# Shaping a minibinder for an Archangium AgmX/PglI domain protein

The target is an AgmX/PglI C-terminal domain-containing protein from Archangium, possibly just one domain of it.

Target sequence: VPPAAEPPSSIEEGEEPMPELPPGTWDPEEVRVALRAVQPLVRECLVDAALRHPGAQTVRLRFTLEARGERGGFQRPEVVESTLQDPFVLACLLDAFADTQFSAPPGKAPLTLTHPFHFRPRKDGGP

The binder is a 94-residue minibinder that starts as: DDDDDDDDDEFEWLFDARRLLELLERLALRYRDLEWSLDEFLRRFQRRMQRRRERRPDFTDEDFSDRLDFYIEVFLPWLRRNARRRRRRRRRRR

Predicted structure:
């Protein structure tokens, strides 16, 4: 019998509005697919951060979406703003973007975006 | 007394994690007033790479060394900046 369920998240994440996109490049839903794809690896970094930093935090990353064939990736990720004073978490976030691929249509020009990640520990989350 | 420019021969990475860890140990001793721990850094890093290998079975030892180098590259400027700020604060208190 497979395990029943994944454990509950130990962090609360803020909702982010979709950035305005240039016409004729990436559709907003394609960008959402990319951002959803990176979320699991980003969440691992943010959970580690929440164990060490008990406040609401924001990290703003800049990165470039690029498509090659039917695969997309994140290129040249960088931290542009951060309330965290923990360089390990910052390296973790940049590495999460570098390690993520997603389905993308061919023929897309590179798109550079800046995106905030807001999070805080859940008050009743363990341990 | 620093005798040097930052011409960076110490950062010629040969994918030898031992050399990178030795560099971190020397910097930790030099900057021991900063709140960081090499053991904690390595524990966090090892846990992340174990999860990555589970997801990516083609993750090699060379990839591991490249990732360690990347994390150290993020860490090193942070250590230097914070050490300069702490030295400036101590001089003002005197």
């Amino acid at each position: 019998v497979p395990p029943a369920a994944e454990p509950p998240s130990s962090i609360e994440e803020g909702e982010e509005p979709m950035p305005e996109l240039p016409p004729g490049t990436w559709d907003p839903e394609e960008v959402r697919v990319a951002l959803r794809a990176v979320q699991p690896l980003v969440r691992e970094c943010l959970v580690d951060a929440a164990l060490r930093h008990p406040g609401a935090q924001t990290v703003r990353l800049r990165f470039t979406l690029e498509a090659r064939g039917e695969r997309g990736g994140f290129q040249r990720p960088e931290v542009v703003e951060s309330t965290l004073q923990d360089p390990f978490v910052l390296a973790c976030l940049l590495d999460a973007f570098a390690d993520t691929q997603f389905s993308a249509p061919p023929g897309k020009a590179p798109l550079t975006l800046t995106h905030p990640f807001h999070f805080r520990p859940r008050k009743d989350g363990g341990p | 007394d620093d005798d040097d420019d930052d011409d960076d021969d110490e950062f010629e990475w040969l994918f030898d994690a031992r050399r990178l860890l030795e560099l971190l140990e020397r910097l930790a001793l030099r900057y021991r007033d900063l709140e960081w721990s090499l053991d904690e850094f390595l524990r966090r890093f090892q846990r992340r790479m174990q999860r990555r290998r589970e997801r990516r079975p083609d993750f090699t030892d060379e990839d591991f060394s490249d990732r360690l180098d990347f994390y150290i590259e993020v860490f090193l400027p942070w250590l230097r900046r914070n050490a300069r700020r702490r030295r400036r604060r101590r001089r003002r208190r005197r």

The target's site is mostly helical. It combines nonpolar residues (Leu41, Pro87, Phe88, Val89, Ala91, Cys92) with acidic ones (Glu44, Asp48, Asp86, Asp95, Asp99), alongside Arg52, His53 and Gln85. The binder faces it with helices 2 and 3 and the loop between them.

All structures and outcomes here are computed predictions, unconfirmed by measurement. Each design mutates the best binder so far, called the parent sequence, and its mutations carry forward only if it ranks better.

## 1. What do R51E, R55L, R56F and F75L do?

Result: The design ranks far worse, with no reliable binding pose. Binder Arg55 (helix 2) and Arg56 (loop) form salt bridges to target Glu44 and Asp99, which nonpolar replacements cannot do. R51E also puts an acid near Glu44, so poorer charge pairing is a plausible cause.

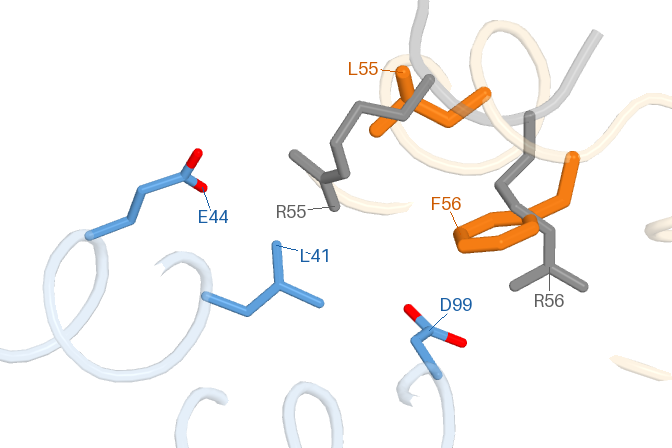
R55L and R56F near target Leu41, Glu44 and Asp99, with old side chains gray, new ones orange and target residues blue. These views use one predicted model apiece and draw its polar contacts as dashes; the text follows the consensus of the predictions, so the two can differ.

## 2. How do R55F, R56E, R67T and F75W fare?

Result: This set ranks far worse and cannot be placed confidently. It removes binder arginines that pair with target Glu44, Asp99 and Asp95, and the new Glu56 may repel Asp99.

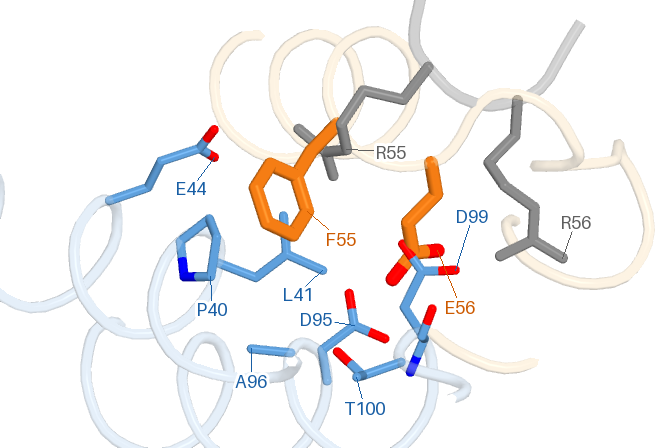
R55F and R56E, overlaid on the parent's pose, near target Leu41, Glu44 and Asp99.

## 3. What follows from R51K, F70M, Y71V and W78Y?

Result: The design ranks far worse, and its pose is uncertain. In the parent sequence, helix 3's Tyr71 lies against target Phe88, Ala91 and Cys92 and hydrogen-bonds to Asp95. Valine is probably too short to fill that space, though the changed rings at binder positions 70 and 78 may also matter.

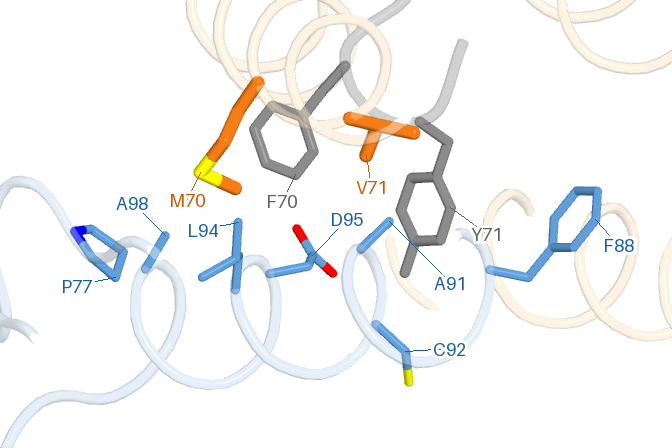
F70M and Y71V beside target Phe88, Ala91, Leu94 and Asp95.

## 4. What about F45K, R55F, R56M and V74A?

Result: They rank far worse, without a dependable pose. Binder Phe45 and Val74 cover target Phe88 and Ala91, nonpolar surface that likely suits a charged lysine or small alanine less well. The arginines bridging to target Glu44 and Asp99 also disappear.

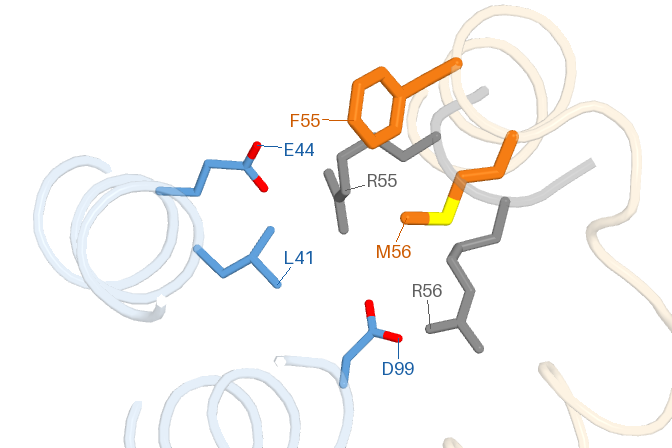
R55F and R56M, overlaid on the parent's pose, near target Leu41, Glu44 and Asp99.

## 5. How do E40D, L42M, I72L and W78F compare?

Result: The design ranks about the same, so the parent sequence stays. Binder Asp40 keeps the salt bridge to target Arg52, and Phe78 rests on target Pro87 as tryptophan does. Binder positions 42 and 72 make no lasting target contact in either version.

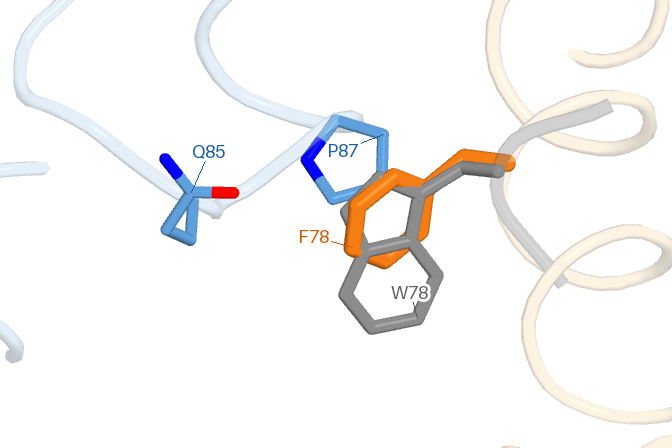
W78F beside target Gln85 and Pro87.

## 6. What happens with E40D, F41N, R52L and R67K?

Result: This design ranks better and becomes the parent sequence. On helix 3, Lys67 pairs with both target Asp95 and Asp99, where arginine reaches only Asp95, and Trp78 gains contact with target Gln85. Binder Asp40 still pairs with target Arg52.

There are losses too. On helix 2, Asn41 only grazes target Phe88 and Leu52 gives up arginine's bridges to target Asp95 and Asp99. Binder Tyr71 loses its hydrogen bond. Lys67 may compensate by taking over those acids, but no mutation is tested alone.

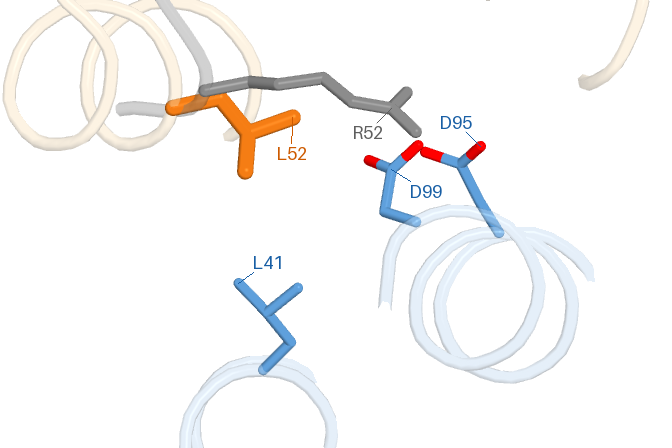
R52L near target Leu41, Asp95 and Asp99.

## 7. What is the effect of F75L and R80L?

Result: The pair ranks worse. On helix 3, Phe75 touches target Pro87 and Phe88, while leucine reaches only Pro87. Binder position 80 has no steady target contact, so losing the contact between aromatic rings is the likelier cause.

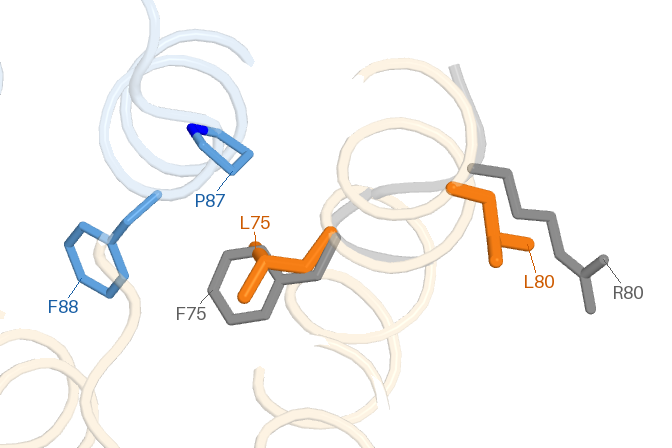
F75L and R80L, with target Pro87 and Phe88.

## 8. How do R48K, L52V, K67T and Y71N perform?

Result: They rank far worse, leaving the pose unresolved. Binder Arg48 engages target Glu44, Cys92 and the Leu41 backbone, which lysine may not reproduce. Thr67 cannot form the binder's salt bridges to target Asp95 and Asp99, and Asn71 offers target Phe88 no ring.

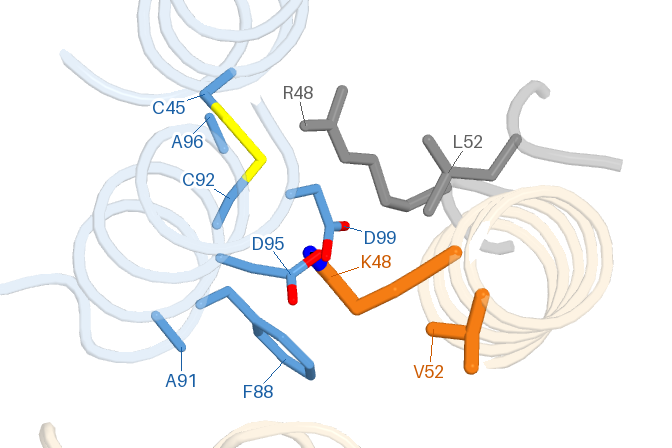
R48K and L52V near target Cys92, Asp95 and Asp99.

## 9. What comes of R44F, L52A, K67R and F75R?

Result: The design ranks far worse, and no trustworthy pose emerges. Helix 2 loses Arg44, which bridges target Asp48 and Asp86. F75R puts a charge where a ring meets target Pro87 and Phe88. Both plausibly mismatch their surroundings.

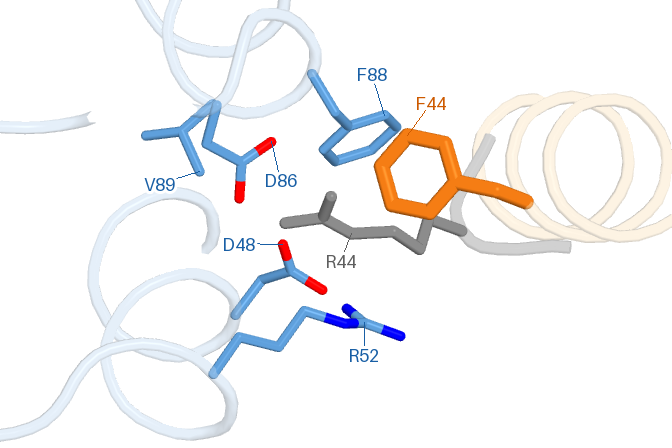
R44F, overlaid on the parent's pose, near target Asp48, Arg52, Asp86 and Phe88.

## 10. Where do D7L, K67R, W78F and N82Q lead?

Result: This combination ranks far worse, with no convincing pose. Binder Trp78 now touches target Gln85 as well as Pro87, and K67R may forfeit the bridge to target Asp99. Yet design 5 tolerates both Phe78 and Arg67, and binder positions 7 and 82 have little or no target contact, so the contacts leave the size of the drop unexplained.

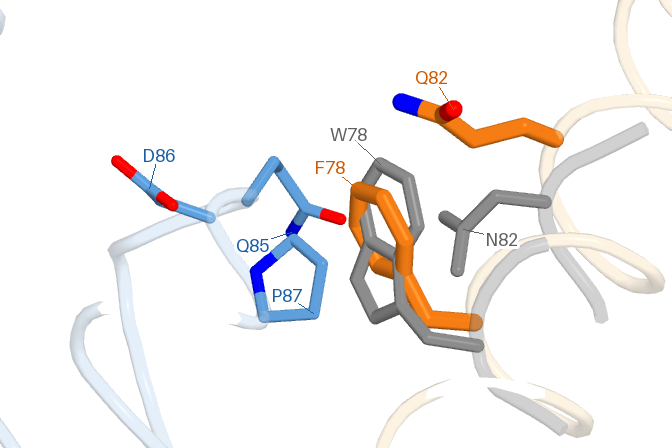
W78F and N82Q beside target Gln85, Asp86 and Pro87.

## 11. What do R48H and Y71F change?

Result: The pair ranks better and joins the parent sequence. Binder His48 trades arginine's links to target Leu41 and Glu44 for contact with Phe88 and a hydrogen bond to Asp95, while still touching Cys92. Binder Phe71 retains only target Phe88.

The pose shifts, bringing binder Phe45, Leu52 and Arg55 against target Phe88, Asp95 and Asp99, respectively. Binder Lys67 loses target Asp99, and binder Phe70 leaves target Leu94. Closer enclosure of Phe88 may explain the gain, though neither mutation is isolated.

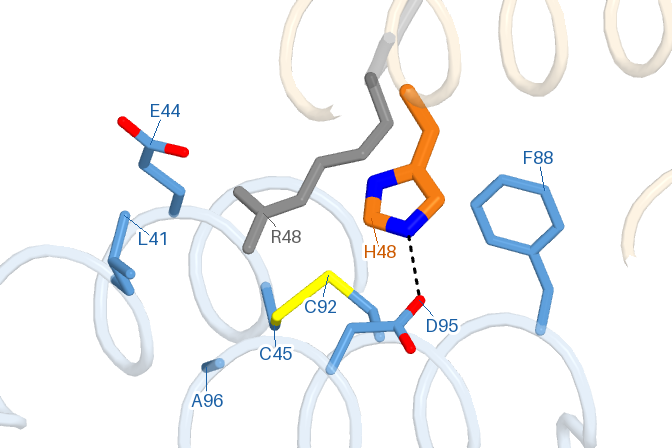
R48H among target Leu41, Glu44, Phe88, Cys92 and Asp95.

## 12. How do K67R, F70L, F75L and W78F fare?

Result: The design ranks far worse and lacks a reliable pose. Helix 3's Phe70, Phe75 and Trp78 together cover target Gln85 through Phe88, plus Ala91. Shrinking all three probably leaves that surface poorly covered.

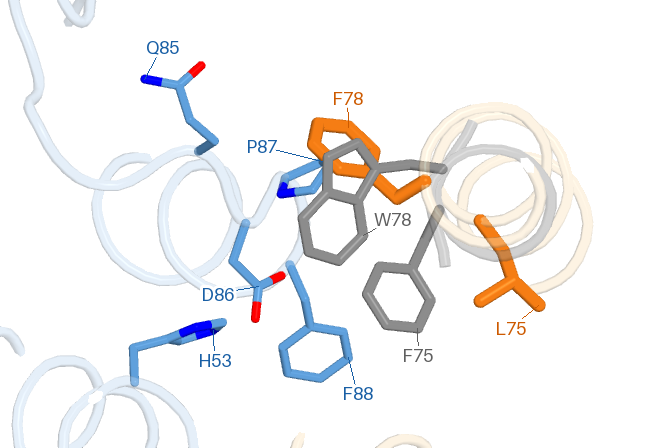
W78F and F75L, overlaid on the parent's pose, near target Gln85, Pro87 and Phe88.

## 13. What about D40E, R44Y, F45I and K67M?

Result: These rank far worse, and the binder's placement is unclear. Uncharged residues at binder positions 44 and 67 cannot keep the salt bridges to target Asp48, Asp86 and Asp95. F45I also removes a ring from beside target Phe88. Any of these losses could contribute.

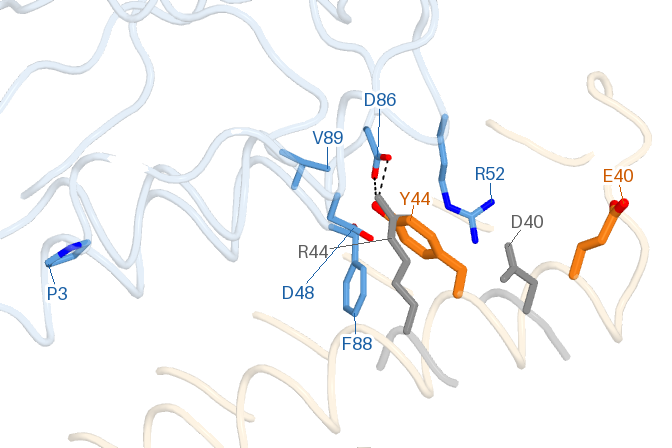
R44Y and D40E near target Asp48, Arg52 and Asp86.

## 14. What happens with R44N, R51E, F70Y and F75Y?

Result: The design ranks far worse, with no settled pose. Binder Asn44 lacks the charge to pair with target Asp48 and Asp86, and R51E may repel target Glu44. The tyrosines add hydroxyls to rings that face nonpolar surface, another possible cost.

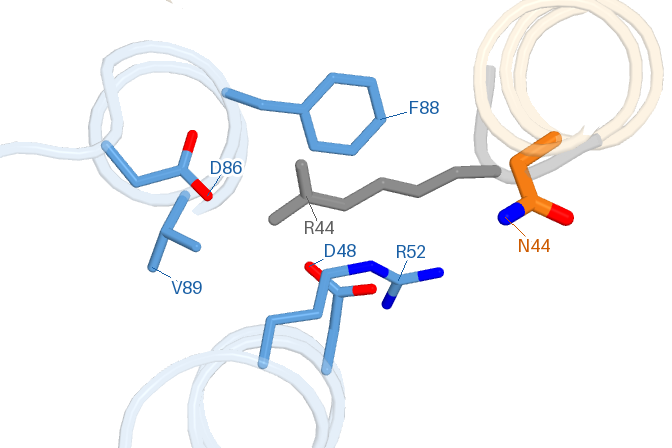
R44N, overlaid on the parent's pose, near target Asp48, Asp86 and Phe88.

## 15. How do R51Y, K67L, F70H and F75V compare?

Result: They rank far worse and yield no dependable complex. Binder Leu67 cannot pair with target Asp95, while the more polar His70 and smaller Val75 probably fit target Pro87, Phe88 and Ala91 less well.

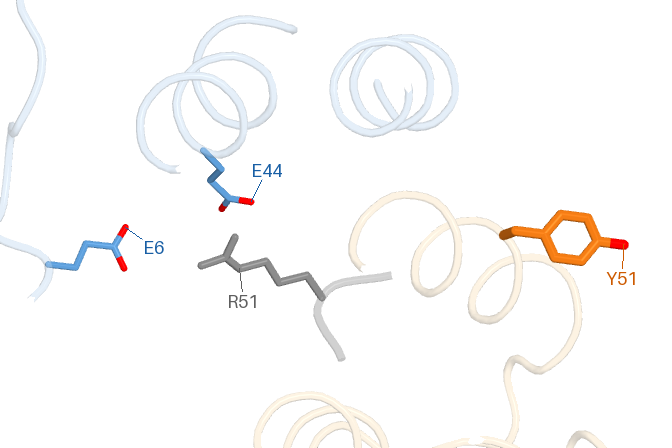
R51Y, overlaid on the parent's pose, near target Glu6 and Glu44.

## 16. What follows from R47Y, H48I, F71V and F75I?

Result: This design ranks far worse, its pose in doubt. Binder His48, Phe71 and Phe75 all meet target Phe88, and branched aliphatic chains likely substitute poorly for their rings. Isoleucine also cannot keep histidine's hydrogen bond to target Asp95.

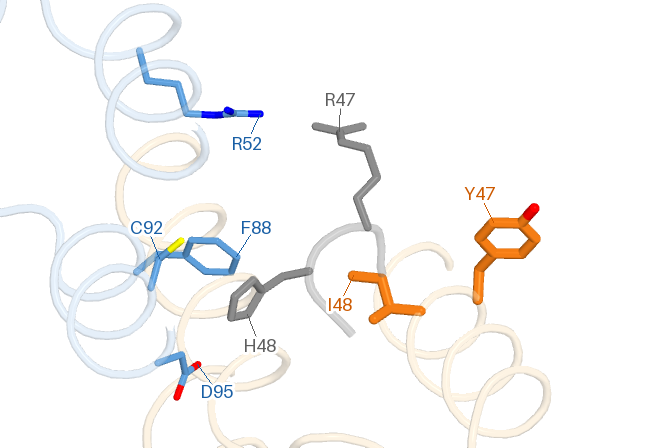
H48I and R47Y, overlaid on the parent's pose, near target Arg52, Phe88, Cys92 and Asp95.

## 17. What is the effect of F15A and H48F?

Result: The pair ranks far worse. In a shifted pose, binder Phe48 touches target Ala91, Cys92 and Asp95 but loses histidine's Phe88 contact and hydrogen bond. Binder Phe70 slides from target Pro87 to Leu94. Position 48 may need a polar group, although F15A, in helix 1 and without steady target contact, could disturb the binder's fold.

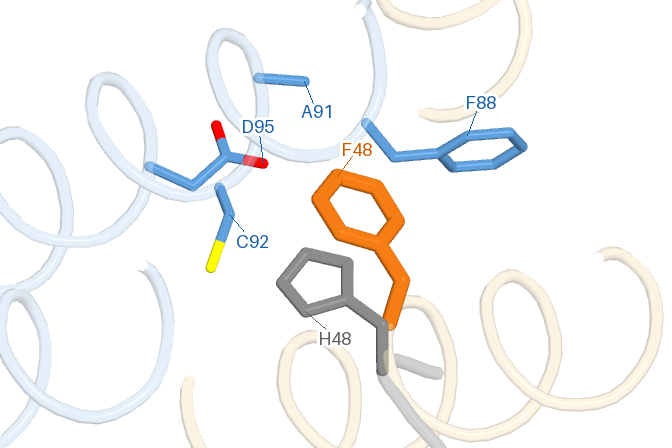
H48F beside target Phe88, Ala91, Cys92 and Asp95.

## 18. What do R44I and F70N do?

Result: The design ranks far worse. Binder Ile44 still lies against target Asp48, Arg52 and Phe88 but forms no salt bridges, and binder Asp40 loses its bridge to target Arg52. Binder Asn70 drops the contacts with target Pro87 and Ala91. Lost charge pairing and lost nonpolar contact may both count.

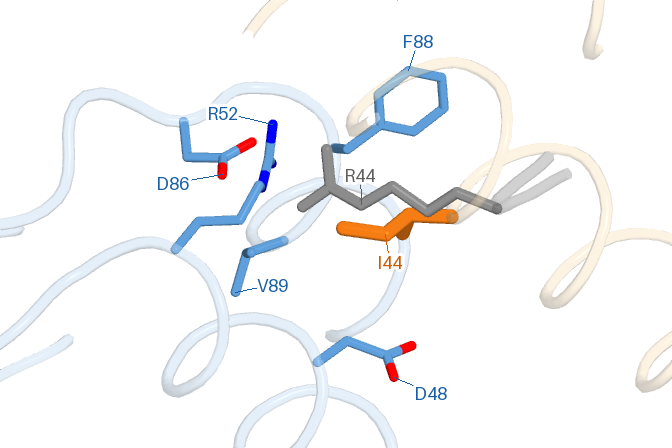
R44I among target Asp48, Arg52, Asp86 and Phe88.

## What does this target want from a binder?

Design 11 is the best overall. It carries E40D, F41N, R48H, R52L, R67K and Y71F, ranks far better than the start and has a confidently predicted interface.

Final sequence: DDDDDDDDDEFEWLFDARRLLELLERLALRYRDLEWSLDDNLRRFQRHMQRLRERRPDFTDEDFSDKLDFFIEVFLPWLRRNARRRRRRRRRRR

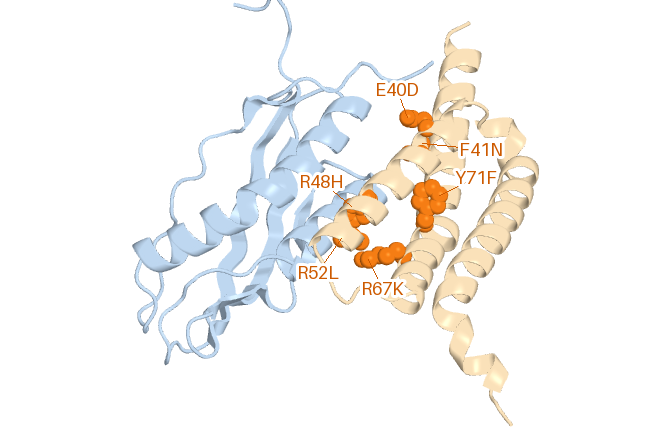
The final complex, with the target pale blue, the binder pale orange and side chains that differ from the start as orange spheres.

The predictions favor rings around target Phe88, supplied by binder Phe45, His48, Phe71 and Phe75, with histidine also hydrogen-bonding to target Asp95. Binder Phe70, Val74 and Trp78 extend the nonpolar cover over target Pro87.

Around that core, they favor complementary charges. Binder Arg44 pairs with target Asp48 and Asp86, binder Arg55, Arg56 and Lys67 share target Asp95 and Asp99, and an acid at binder position 40 meets target Arg52. The binder's original Phe41 and Arg52 appear replaceable.

The predictions argue against removing the positive charge at binder positions 44, 55, 56 or 67, putting a purely nonpolar residue at 48, or replacing the rings at 45, 70, 71 or 75 with aliphatic or strongly polar side chains. Because every design changes several residues, these preferences for individual positions remain inferences.